# Fitting a Nanobody to a CoA-Binding Domain

The surface covered by this nanobody lay on a CoA-binding domain-containing protein, where two helical segments, a strand and neighbouring loops brought charged and nonpolar side chains together. All structures and outcomes described here were computed, and none was checked by experiment.

Target sequence: MERDSCTDDDIRKIYTLKNIAVVGMSKNPDKAAHYVPRYLIDNGFNVIPVNPTATEILGRKCYPTLLDVPDTVDIVDVFRPSDQVLQVIEESVKIKPKVIWLQEGIHNLEAEDVARKAGIPIVVFNRCMLAEHQRLF

Starting nanobody sequence: DVQLVESGGGLVQPGGSLRLSCAASESIDSDDFSAWYRQGPGEQRELVAVILPSGKTYYADSVKGRFTISRDNAKNMVYLLMSNLRPEDTAVYYCNRFTIPPWGQGTQVTVSS

The two are predicted to dock like this:
């Protein structure tokens, strides 16, 4: 699976954005959808869990959908299967994040074009936010 | 708070050119993600062009080949060079930087014969 064309400097700049909605965040500590957001919390990011099956994750209110999130969202961090990515982008349009970040193993060939046409300028894909943060900081 | 100020708009004939400029009210990080958006009458604001810290660029299909986003890091400026302008390019143009949340007032571009 290919990766986006962002350089290390592009990725470093993305980490200056602090408000991260995590779509598909998990309560299961053995899942990347749990321990990656936990790492982000520990490193000073404002993590907002989004999962229709939970009301709270890691001591933070969990919202059923992106549309229910009342906070400013800079990054939508996606832990959903690749065939659900376009739906997540469509839900993101109204909250107007600057970045869609598709976690490791997640990609959709139309995602960049769909996001940009909807006013979301940057799609990062097939990268882990924990791994990239450790590598660059 | 830092504000972005767009300039360089105006009335131009079809086929004409304009260069839009985006300045910040205070000194800011020159290597930010920067973008131009536009909003036509009765329309939603749409993304026109993006320039990444690396210098890589993206363009909306409607302007590809006609518009060029660039920046001058020494002057902390972002530009949109618009060539071969068409009536459908008529809009208020806004610049945006990822680290500066407020929108500016924009600059009006009117393409009319």
């Amino acid at each position: 699976m290919e990766r986006d064309s962002c350089t290390d400097d592009d990725i470093r700049k993305i980490y200056t954005l602090k408000n991260i909605a995590v779509v598909g965040m998990s309560k299961n500590p053995d899942k990347a959808a749990h321990y990656v957001p936990r790492y982000l919390i520990d490193n000073g990011f404002n993590v907002i869990p989004v999962n229709p099956t939970a009301t709270e994750i890691l001591g933070r209110k969990c919202y059923p959908t992106l549309l229910d999130v009342p906070d400013t969202v800079d990054i939508v961090d996606v832990f959903r299967p690749s065939d659900q990515v376009l739906q997540v982008i469509e839900e993101s349009v109204k909250i107007k994040p600057k970045v869609i970040w598709l976690q490791e193993g997640i990609h959709n060939l139309e995602a960049e074009d769909v996001a940009r046409k909807a006013g979301i300028p940057i799609v990062v894909f097939n990268r882990c936010m924990l791994a990239e943060h450790q590598r660059l900081f | 708070d830092v504000q972005l100020v767009e300039s360089g708009g105006g009335l131009v004939q079809p086929g004409g050119s304009l260069r839009l400029s985006c300045a910040a009210s205070e000194s800011i990080d020159s290597d930010d993600f920067s973008a131009w958006y536009r909003q036509g009458p009765g329309e939603q604001r749409e993304l026109v062009a993006v320039i990444l810290p690396s210098g890589k660029t993206y363009y909306a299909d409607s302007v590809k080949g006609r518009f060029t986003i660039s920046r001058d890091n020494a002057k902390n400026m972002v530009y949109l060079l618009m060539s071969n302008l068409r009536p459908e390019d008529t809009a208020v143009y806004y610049c945006n930087r990822f680290t500066i949340p407020p929108w500016g007032q924009g600059t009006q571009v009117t393409v009319s014969s």

Residues are numbered sequentially along each chain, without an antibody numbering scheme. Each candidate was made from the best design so far, called the parent, and compared with it.

In the starting model, all three of the binder's variable loops met the target. CDR1 faced target Lys13 and its neighbours, CDR2 lay over Asp10, and CDR3 reached Leu17, Lys98, Pro121 and Ile122. The binder's framework added Tyr37 against target Gly119, and Leu47 against target Arg116 and Pro121.

## The three loops and the target's first helix

Candidate 1 carried Asp31→Val in CDR1, and in comparison with the parent it showed a gain in predicted affinity. The aspartate had only grazed target Lys13, whereas the valine formed a hydrogen bond to it through the backbone. Binder Lys56 also adjusted its hydrogen bonding and settled against target Ser5. Since a valine side chain cannot hydrogen-bond, it may have helped by changing how the loop sat. This candidate became the parent.

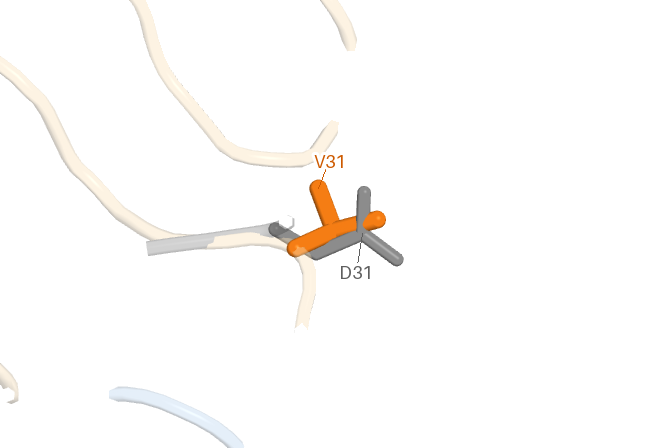
Asp31→Val, with the old side chain gray and the new one orange; target residues, blue in the close-ups, are too distant to appear here. Only one of the repeated predictions is pictured each time, with dashes for its possible hydrogen bonds; the description keeps to bonds found in a majority of the models.

Candidate 2 combined Pro53→Arg and Ser54→Leu in CDR2, and their effect was to reduce predicted binding sharply. Pro53 had rested on target Asp10 and Lys13, while Ser54 had touched target Thr7 and hydrogen-bonded to Asp10 through both backbone and side chain. The larger replacements may have crowded this turn, but the candidate could not be placed reliably, and it was dropped.

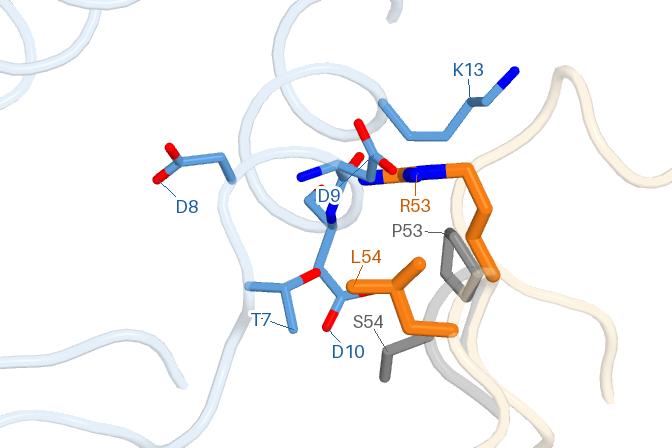
Pro53→Arg and Ser54→Leu laid onto the parent's pose, near target Thr7, Asp9, Asp10 and Lys13.

In candidate 3, Leu52→Ala in CDR2 and Phe98→Val in CDR3 were expected to strengthen the complex greatly. Leu52 had lain against target Asp10 and Ile122, whereas alanine scarcely reached Asp10. Binder Val98 kept the phenylalanine's contacts with target Lys98 and Ile122 but gave up Leu17 and Pro121. Lost contacts do not explain a gain, although smaller side chains may have relieved crowding. Neither mutation was tested alone, and both passed into the new parent.

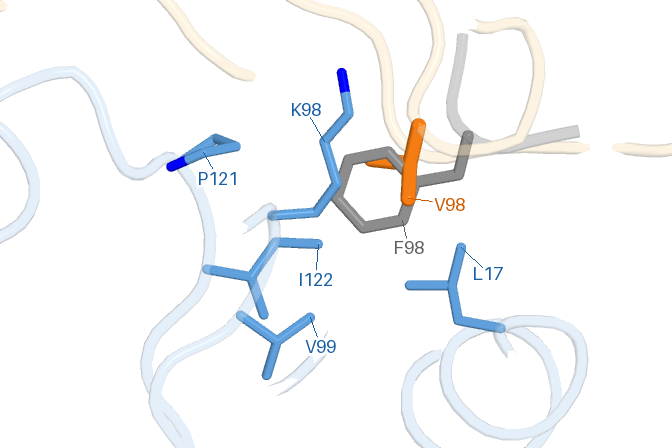
Phe98→Val among target Leu17, Lys98, Val99, Pro121 and Ile122.

Computationally, candidate 4, carrying Pro53→Asn and Ser54→His, bound far less favorably than the parent. No dependable arrangement of the complex emerged. Losing the proline's rigidity or the serine's side-chain hydrogen bond to target Asp10 could have unsettled the turn. The parent was retained.

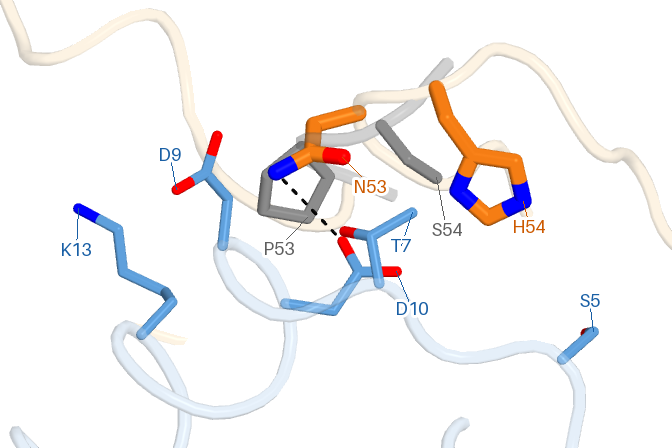
Pro53→Asn and Ser54→His beside target Thr7, Asp9, Asp10 and Lys13.

Once Phe33→Val and Pro53→Ser were introduced in candidate 5, the binder was predicted to bind much more loosely. Phe33 of CDR1 had spanned target Asp10, Lys13 and Ile14 on the helix and Ile122 on the strand, with Pro53 sharing the first two. The new contacts were uncertain, and the loss could not be assigned to either mutation. Neither was kept.

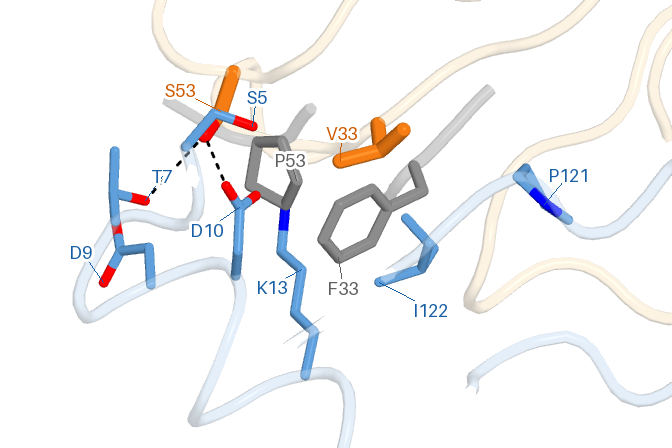
Phe33→Val and Pro53→Ser with target Asp10, Lys13, Pro121 and Ile122.

## CDR1 around target Lys13

Candidate 6, carrying Ser30→Asp, showed essentially no change in predicted affinity. The serine's hydrogen bond to target Lys13 gave way to a glancing contact, despite the complementary charges. Elsewhere, binder Leu47 reached target Gly119 and binder Asp61 formed a salt bridge with target Lys117, perhaps offsetting the loss. The parent kept Ser30.

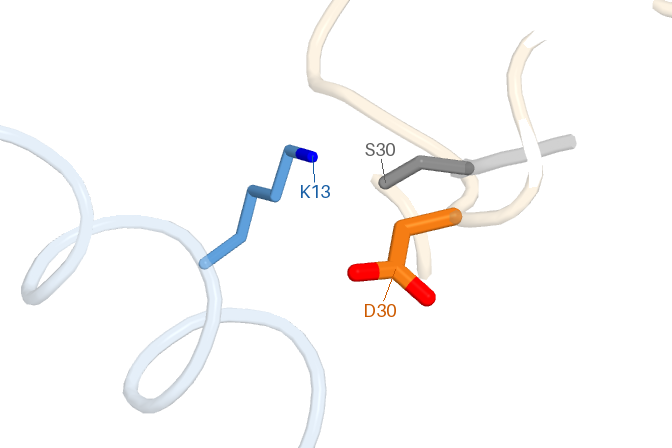
Ser30→Asp next to target Lys13.

What Phe33→Met did in candidate 7 was to reduce modelled binding severely. The ring's contacts with target Asp10, Lys13, Ile14 and Ile122 had no clear replacement, as the binder's position became uncertain. This single mutation showed that hydrophobicity alone was insufficient here. A flat, rigid ring probably covered the patch in a way that a flexible chain could not, and Phe33 stayed.

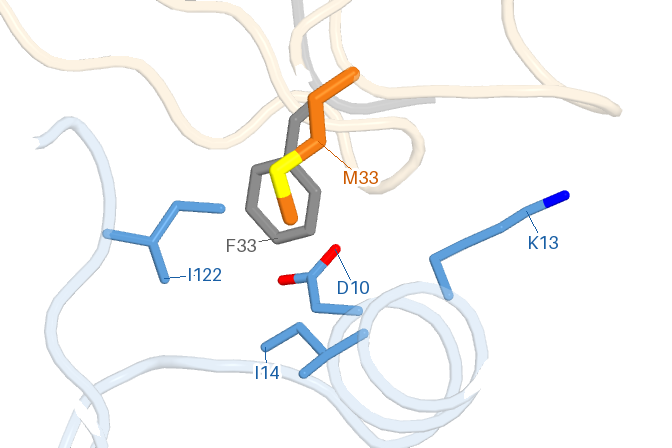
Phe33→Met facing target Asp10, Lys13, Ile14 and Ile122.

Candidate 8 introduced Val31→Tyr and Asp32→Trp, which were expected to weaken the complex greatly. Tyrosine only brushed target Lys13, as valine did in this parent, while tryptophan kept the aspartate's contact with Lys13 and added Leu17. Target Lys13 also traded a hydrogen bond with binder Ser30 for a salt bridge with binder Asp29. These contacts did not account for so large a loss, though the bulky rings may have strained the loop. The pair was discarded.

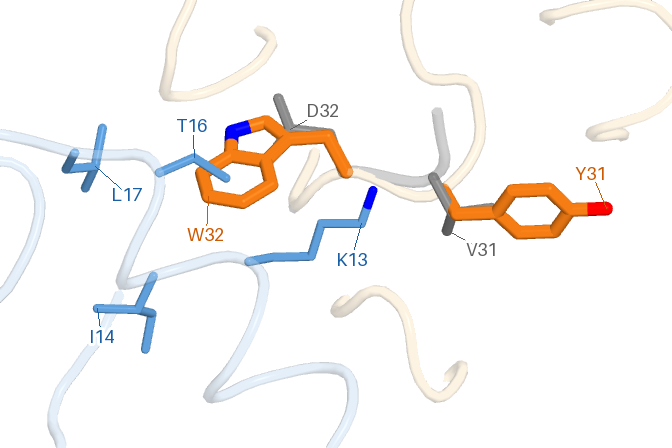
Val31→Tyr and Asp32→Trp near target Lys13, Ile14, Thr16 and Leu17.

## CDR1 and CDR2 around target Asp10

Computationally, candidate 9, with Ser54→Gly, bound comparably to the parent. Glycine lost the contact with target Thr7 and the side-chain hydrogen bond to Asp10, but it preserved the backbone bond, and binder Pro53 gained contact with target Asp9. The hydroxyl therefore seemed dispensable. The parent remained unchanged.

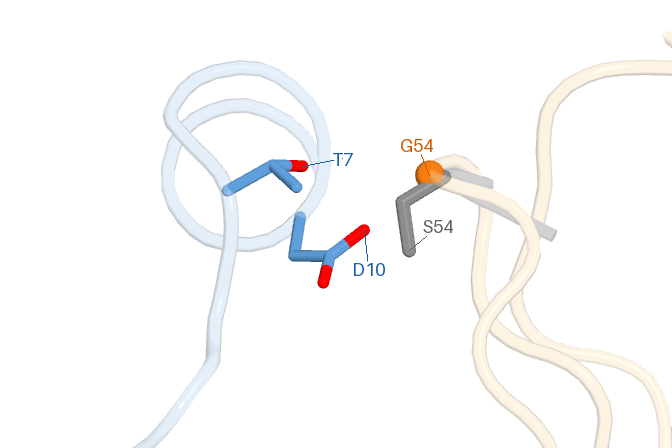
Ser54→Gly beside target Thr7 and Asp10.

With Asp32→Gly and Phe33→Arg in place, candidate 10 was predicted to hold the target far more loosely. Both original residues had leaned on target Lys13, and the replacements yielded no trustworthy model. Arginine would bring a positive charge toward that lysine and the nearby isoleucines, while glycine might slacken the loop. Neither was carried forward.

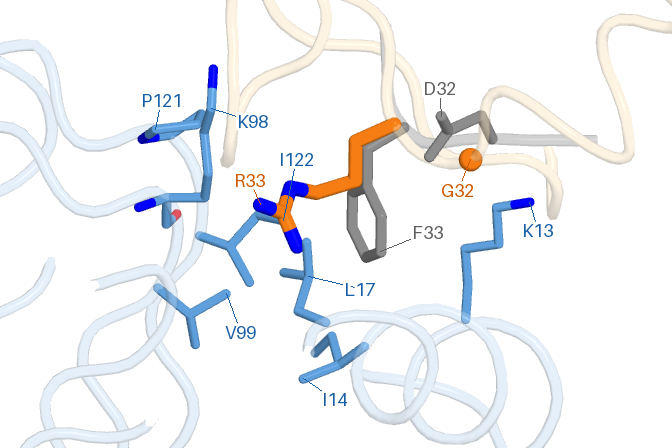
Asp32→Gly and Phe33→Arg superimposed on the parent's pose, with target Lys13, Ile14, Leu17 and Ile122.

Candidate 11, carrying Pro53→Val and Ser54→Gly, showed higher predicted affinity than the parent. Valine retained the proline's contacts with target Asp10 and Lys13, reached Asp9, and added a backbone hydrogen bond to Asp10 alongside that of Gly54. Elsewhere, binder Asp29 paired with target Lys13 as the Ser30 bond disappeared, binder Leu47 met target Gly119, and the backbone of binder Val98 bonded to target Lys98.

Because Ser54→Gly alone had been neutral, the gain pointed to valine, at least when next to glycine. Proline lacks a backbone NH, so replacing it plausibly gave the target's aspartate another hydrogen-bond donor. This candidate became the parent.

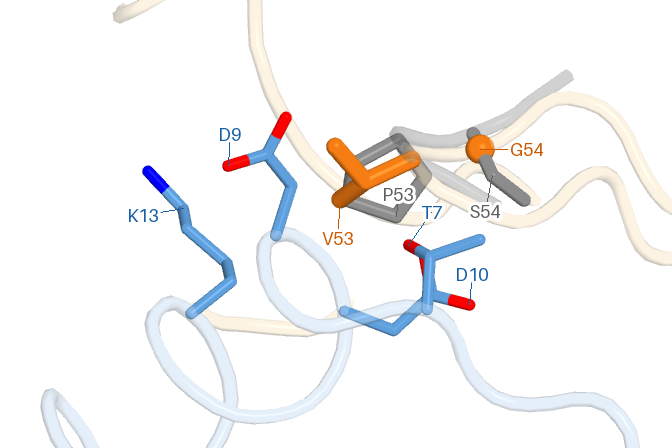
Pro53→Val and Ser54→Gly with target Thr7, Asp9, Asp10 and Lys13.

## The flanks at target Arg116 and Leu17

The effect of Tyr58→Glu in CDR2, candidate 12, was a large reduction in predicted binding. Glutamate lay against target Arg116 as tyrosine had and added a salt bridge, while binder Asp61 no longer sat near the like-charged target Asp113. However, framework residues Tyr37 and Leu47 lost their packing against target Gly119 and Arg116, respectively. An exposed ion pair may have been poor compensation for a ring that helped seat the framework. Tyr58 was retained.

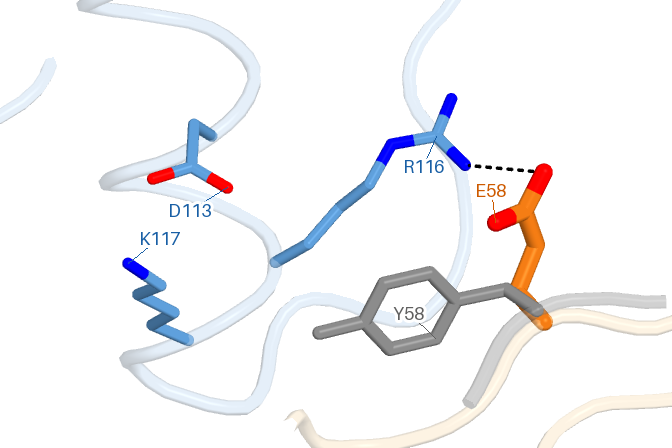
Tyr58→Glu opposite target Asp113, Arg116 and Lys117.

In candidate 13, Phe33→Ser and Tyr58→Arg were expected to leave the complex much weaker. No reliable placement was found. Serine was presumably too small and polar to cover target Ile14 and Ile122, and arginine could have been repelled by target Arg116, where the tyrosine had rested. The parent stood.

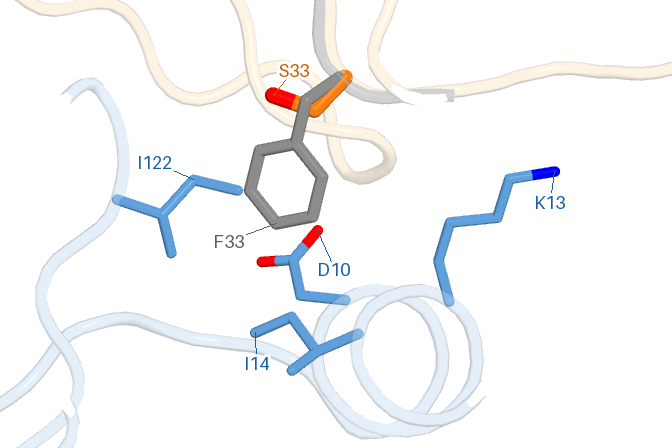
Phe33→Ser laid onto the parent's pose, facing target Asp10, Lys13, Ile14 and Ile122.

Candidate 14, with Asp29→Trp in CDR1 and Thr99→Trp in CDR3, was computed to bind far less favorably than the parent. Asp29 had formed a salt bridge with target Lys13, and Thr99 had nestled against Lys13 and Leu17. Lost charge pairing or excess bulk might have been responsible, but the new geometry was unresolved. Both mutations were set aside.

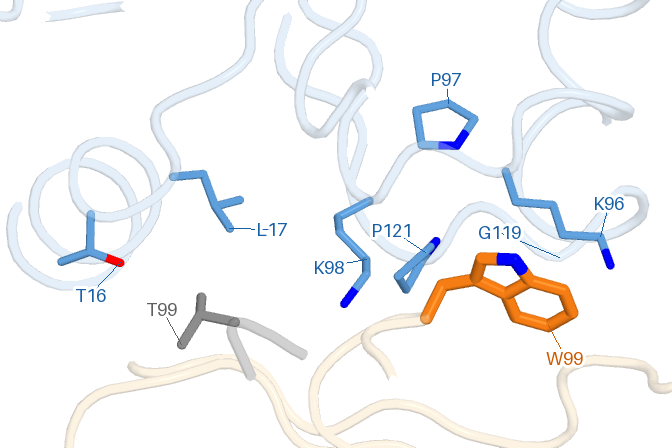
Thr99→Trp overlaid on the parent's pose, near target Thr16, Leu17, Lys98 and Pro121.

## Binder positions 33 and 53 against the helix

Once candidate 15 acquired Phe33→Val and Val53→Ser, it bound much more loosely in the prediction. Its contacts could not be established, but both mutations removed nonpolar surface that had covered target Asp10 and Lys13, a likely cost. The parent was kept.

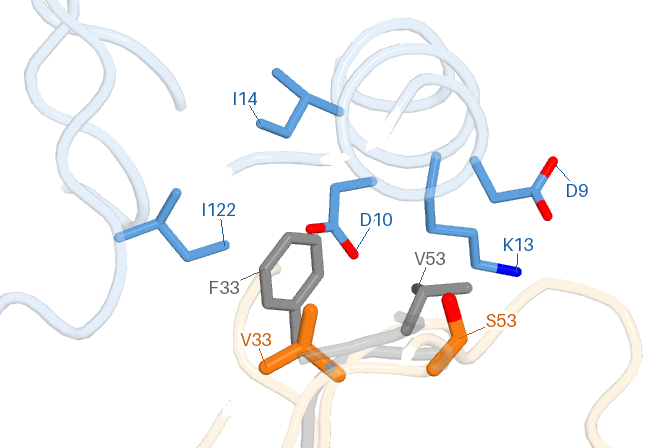
Phe33→Val and Val53→Ser on the parent's pose, with target Asp9, Asp10, Lys13, Ile14 and Ile122.

Candidate 16, carrying Phe33→Glu and Val53→Phe, showed a steep loss of predicted affinity. Glutamate would put a negative charge near target Asp10 and the isoleucines formerly under the ring, while phenylalanine might not fit the valine's place beside target Asp9. Without a credible model, both explanations remained conjecture. The candidate was dropped.

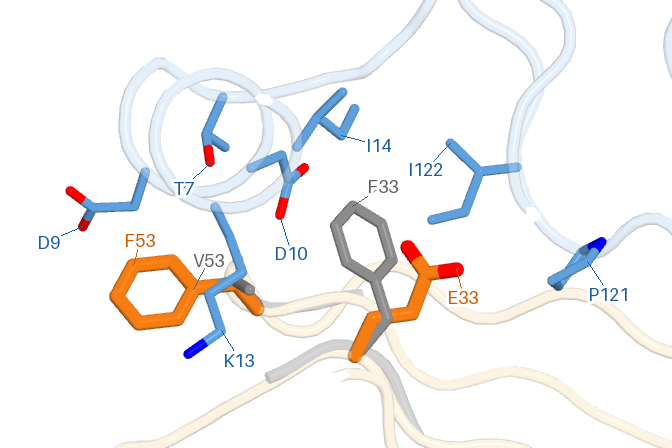
Phe33→Glu and Val53→Phe laid onto the parent's pose, near target Asp9, Asp10, Lys13, Ile14 and Ile122.

What Phe33→Asn and Val53→Trp did in candidate 17 was to reduce computed binding greatly. The binder again had no well-defined position. A large ring at position 53 apparently could not make up for the one removed from target Ile14 and Ile122, although the two effects were not separated. Neither mutation was adopted.

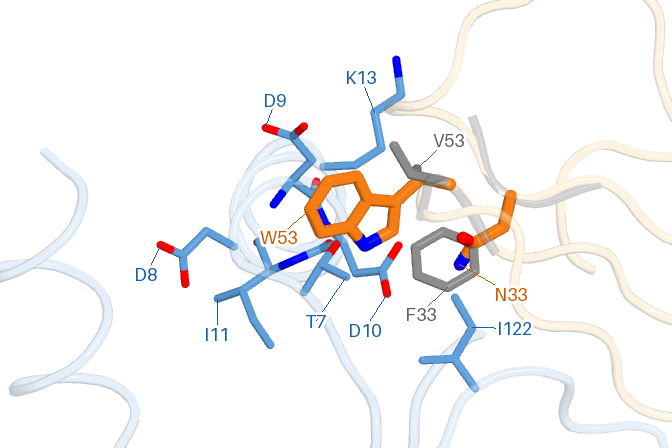
Phe33→Asn and Val53→Trp superimposed on the parent's pose, with target Asp9, Asp10, Lys13 and Ile122.

## The interface as a whole

The best design was candidate 11, which carried Asp31→Val, Leu52→Ala, Pro53→Val, Ser54→Gly and Phe98→Val. It was predicted to bind far better than the starting nanobody, and its interface was modelled with confidence.

Final nanobody sequence: DVQLVESGGGLVQPGGSLRLSCAASESIDSVDFSAWYRQGPGEQRELVAVIAVGGKTYYADSVKGRFTISRDNAKNMVYLLMSNLRPEDTAVYYCNRVTIPPWGQGTQVTVSS

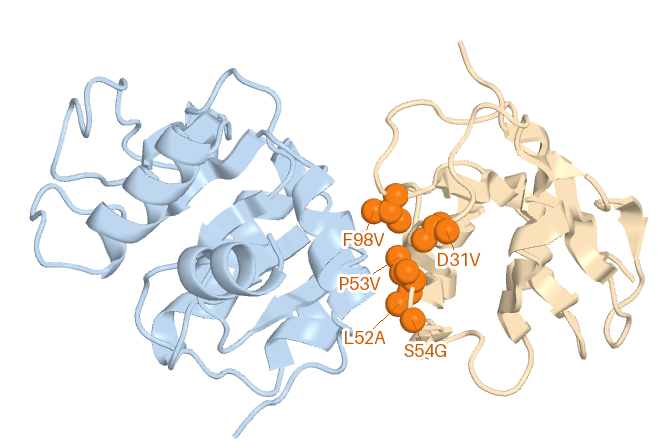
The final complex, with the target pale blue, the binder pale orange and the side chains that differ from the start as orange spheres.

The predictions favored a binder with phenylalanine at position 33, bridging the target's first helix and Ile122, and tyrosine at 58, against target Arg116. Every candidate lacking either ring fared far worse, although only Phe33→Met and Tyr58→Glu were tested singly. At the CDR2 turn, they favored Val53 with Gly54, both offering backbone hydrogen bonds to target Asp10. Compact nonpolar residues were also preferred at binder position 31 and, as a pair, at 52 and 98. Around these, binder Tyr37, Leu47 and Val50 covered the target loop containing Gly119 and Pro121, while binder Asp29 and Asp61 paired with target Lys13 and Lys117.

The predictions disfavored pairs of larger side chains at binder positions 53 and 54, 31 and 32, or 29 and 99, and they gave no reward for new acidic residues at 30 or 58. On this surface, they favored keeping the established rings at 33 and 58, with modest side chains nearby that left the backbone free to meet the target.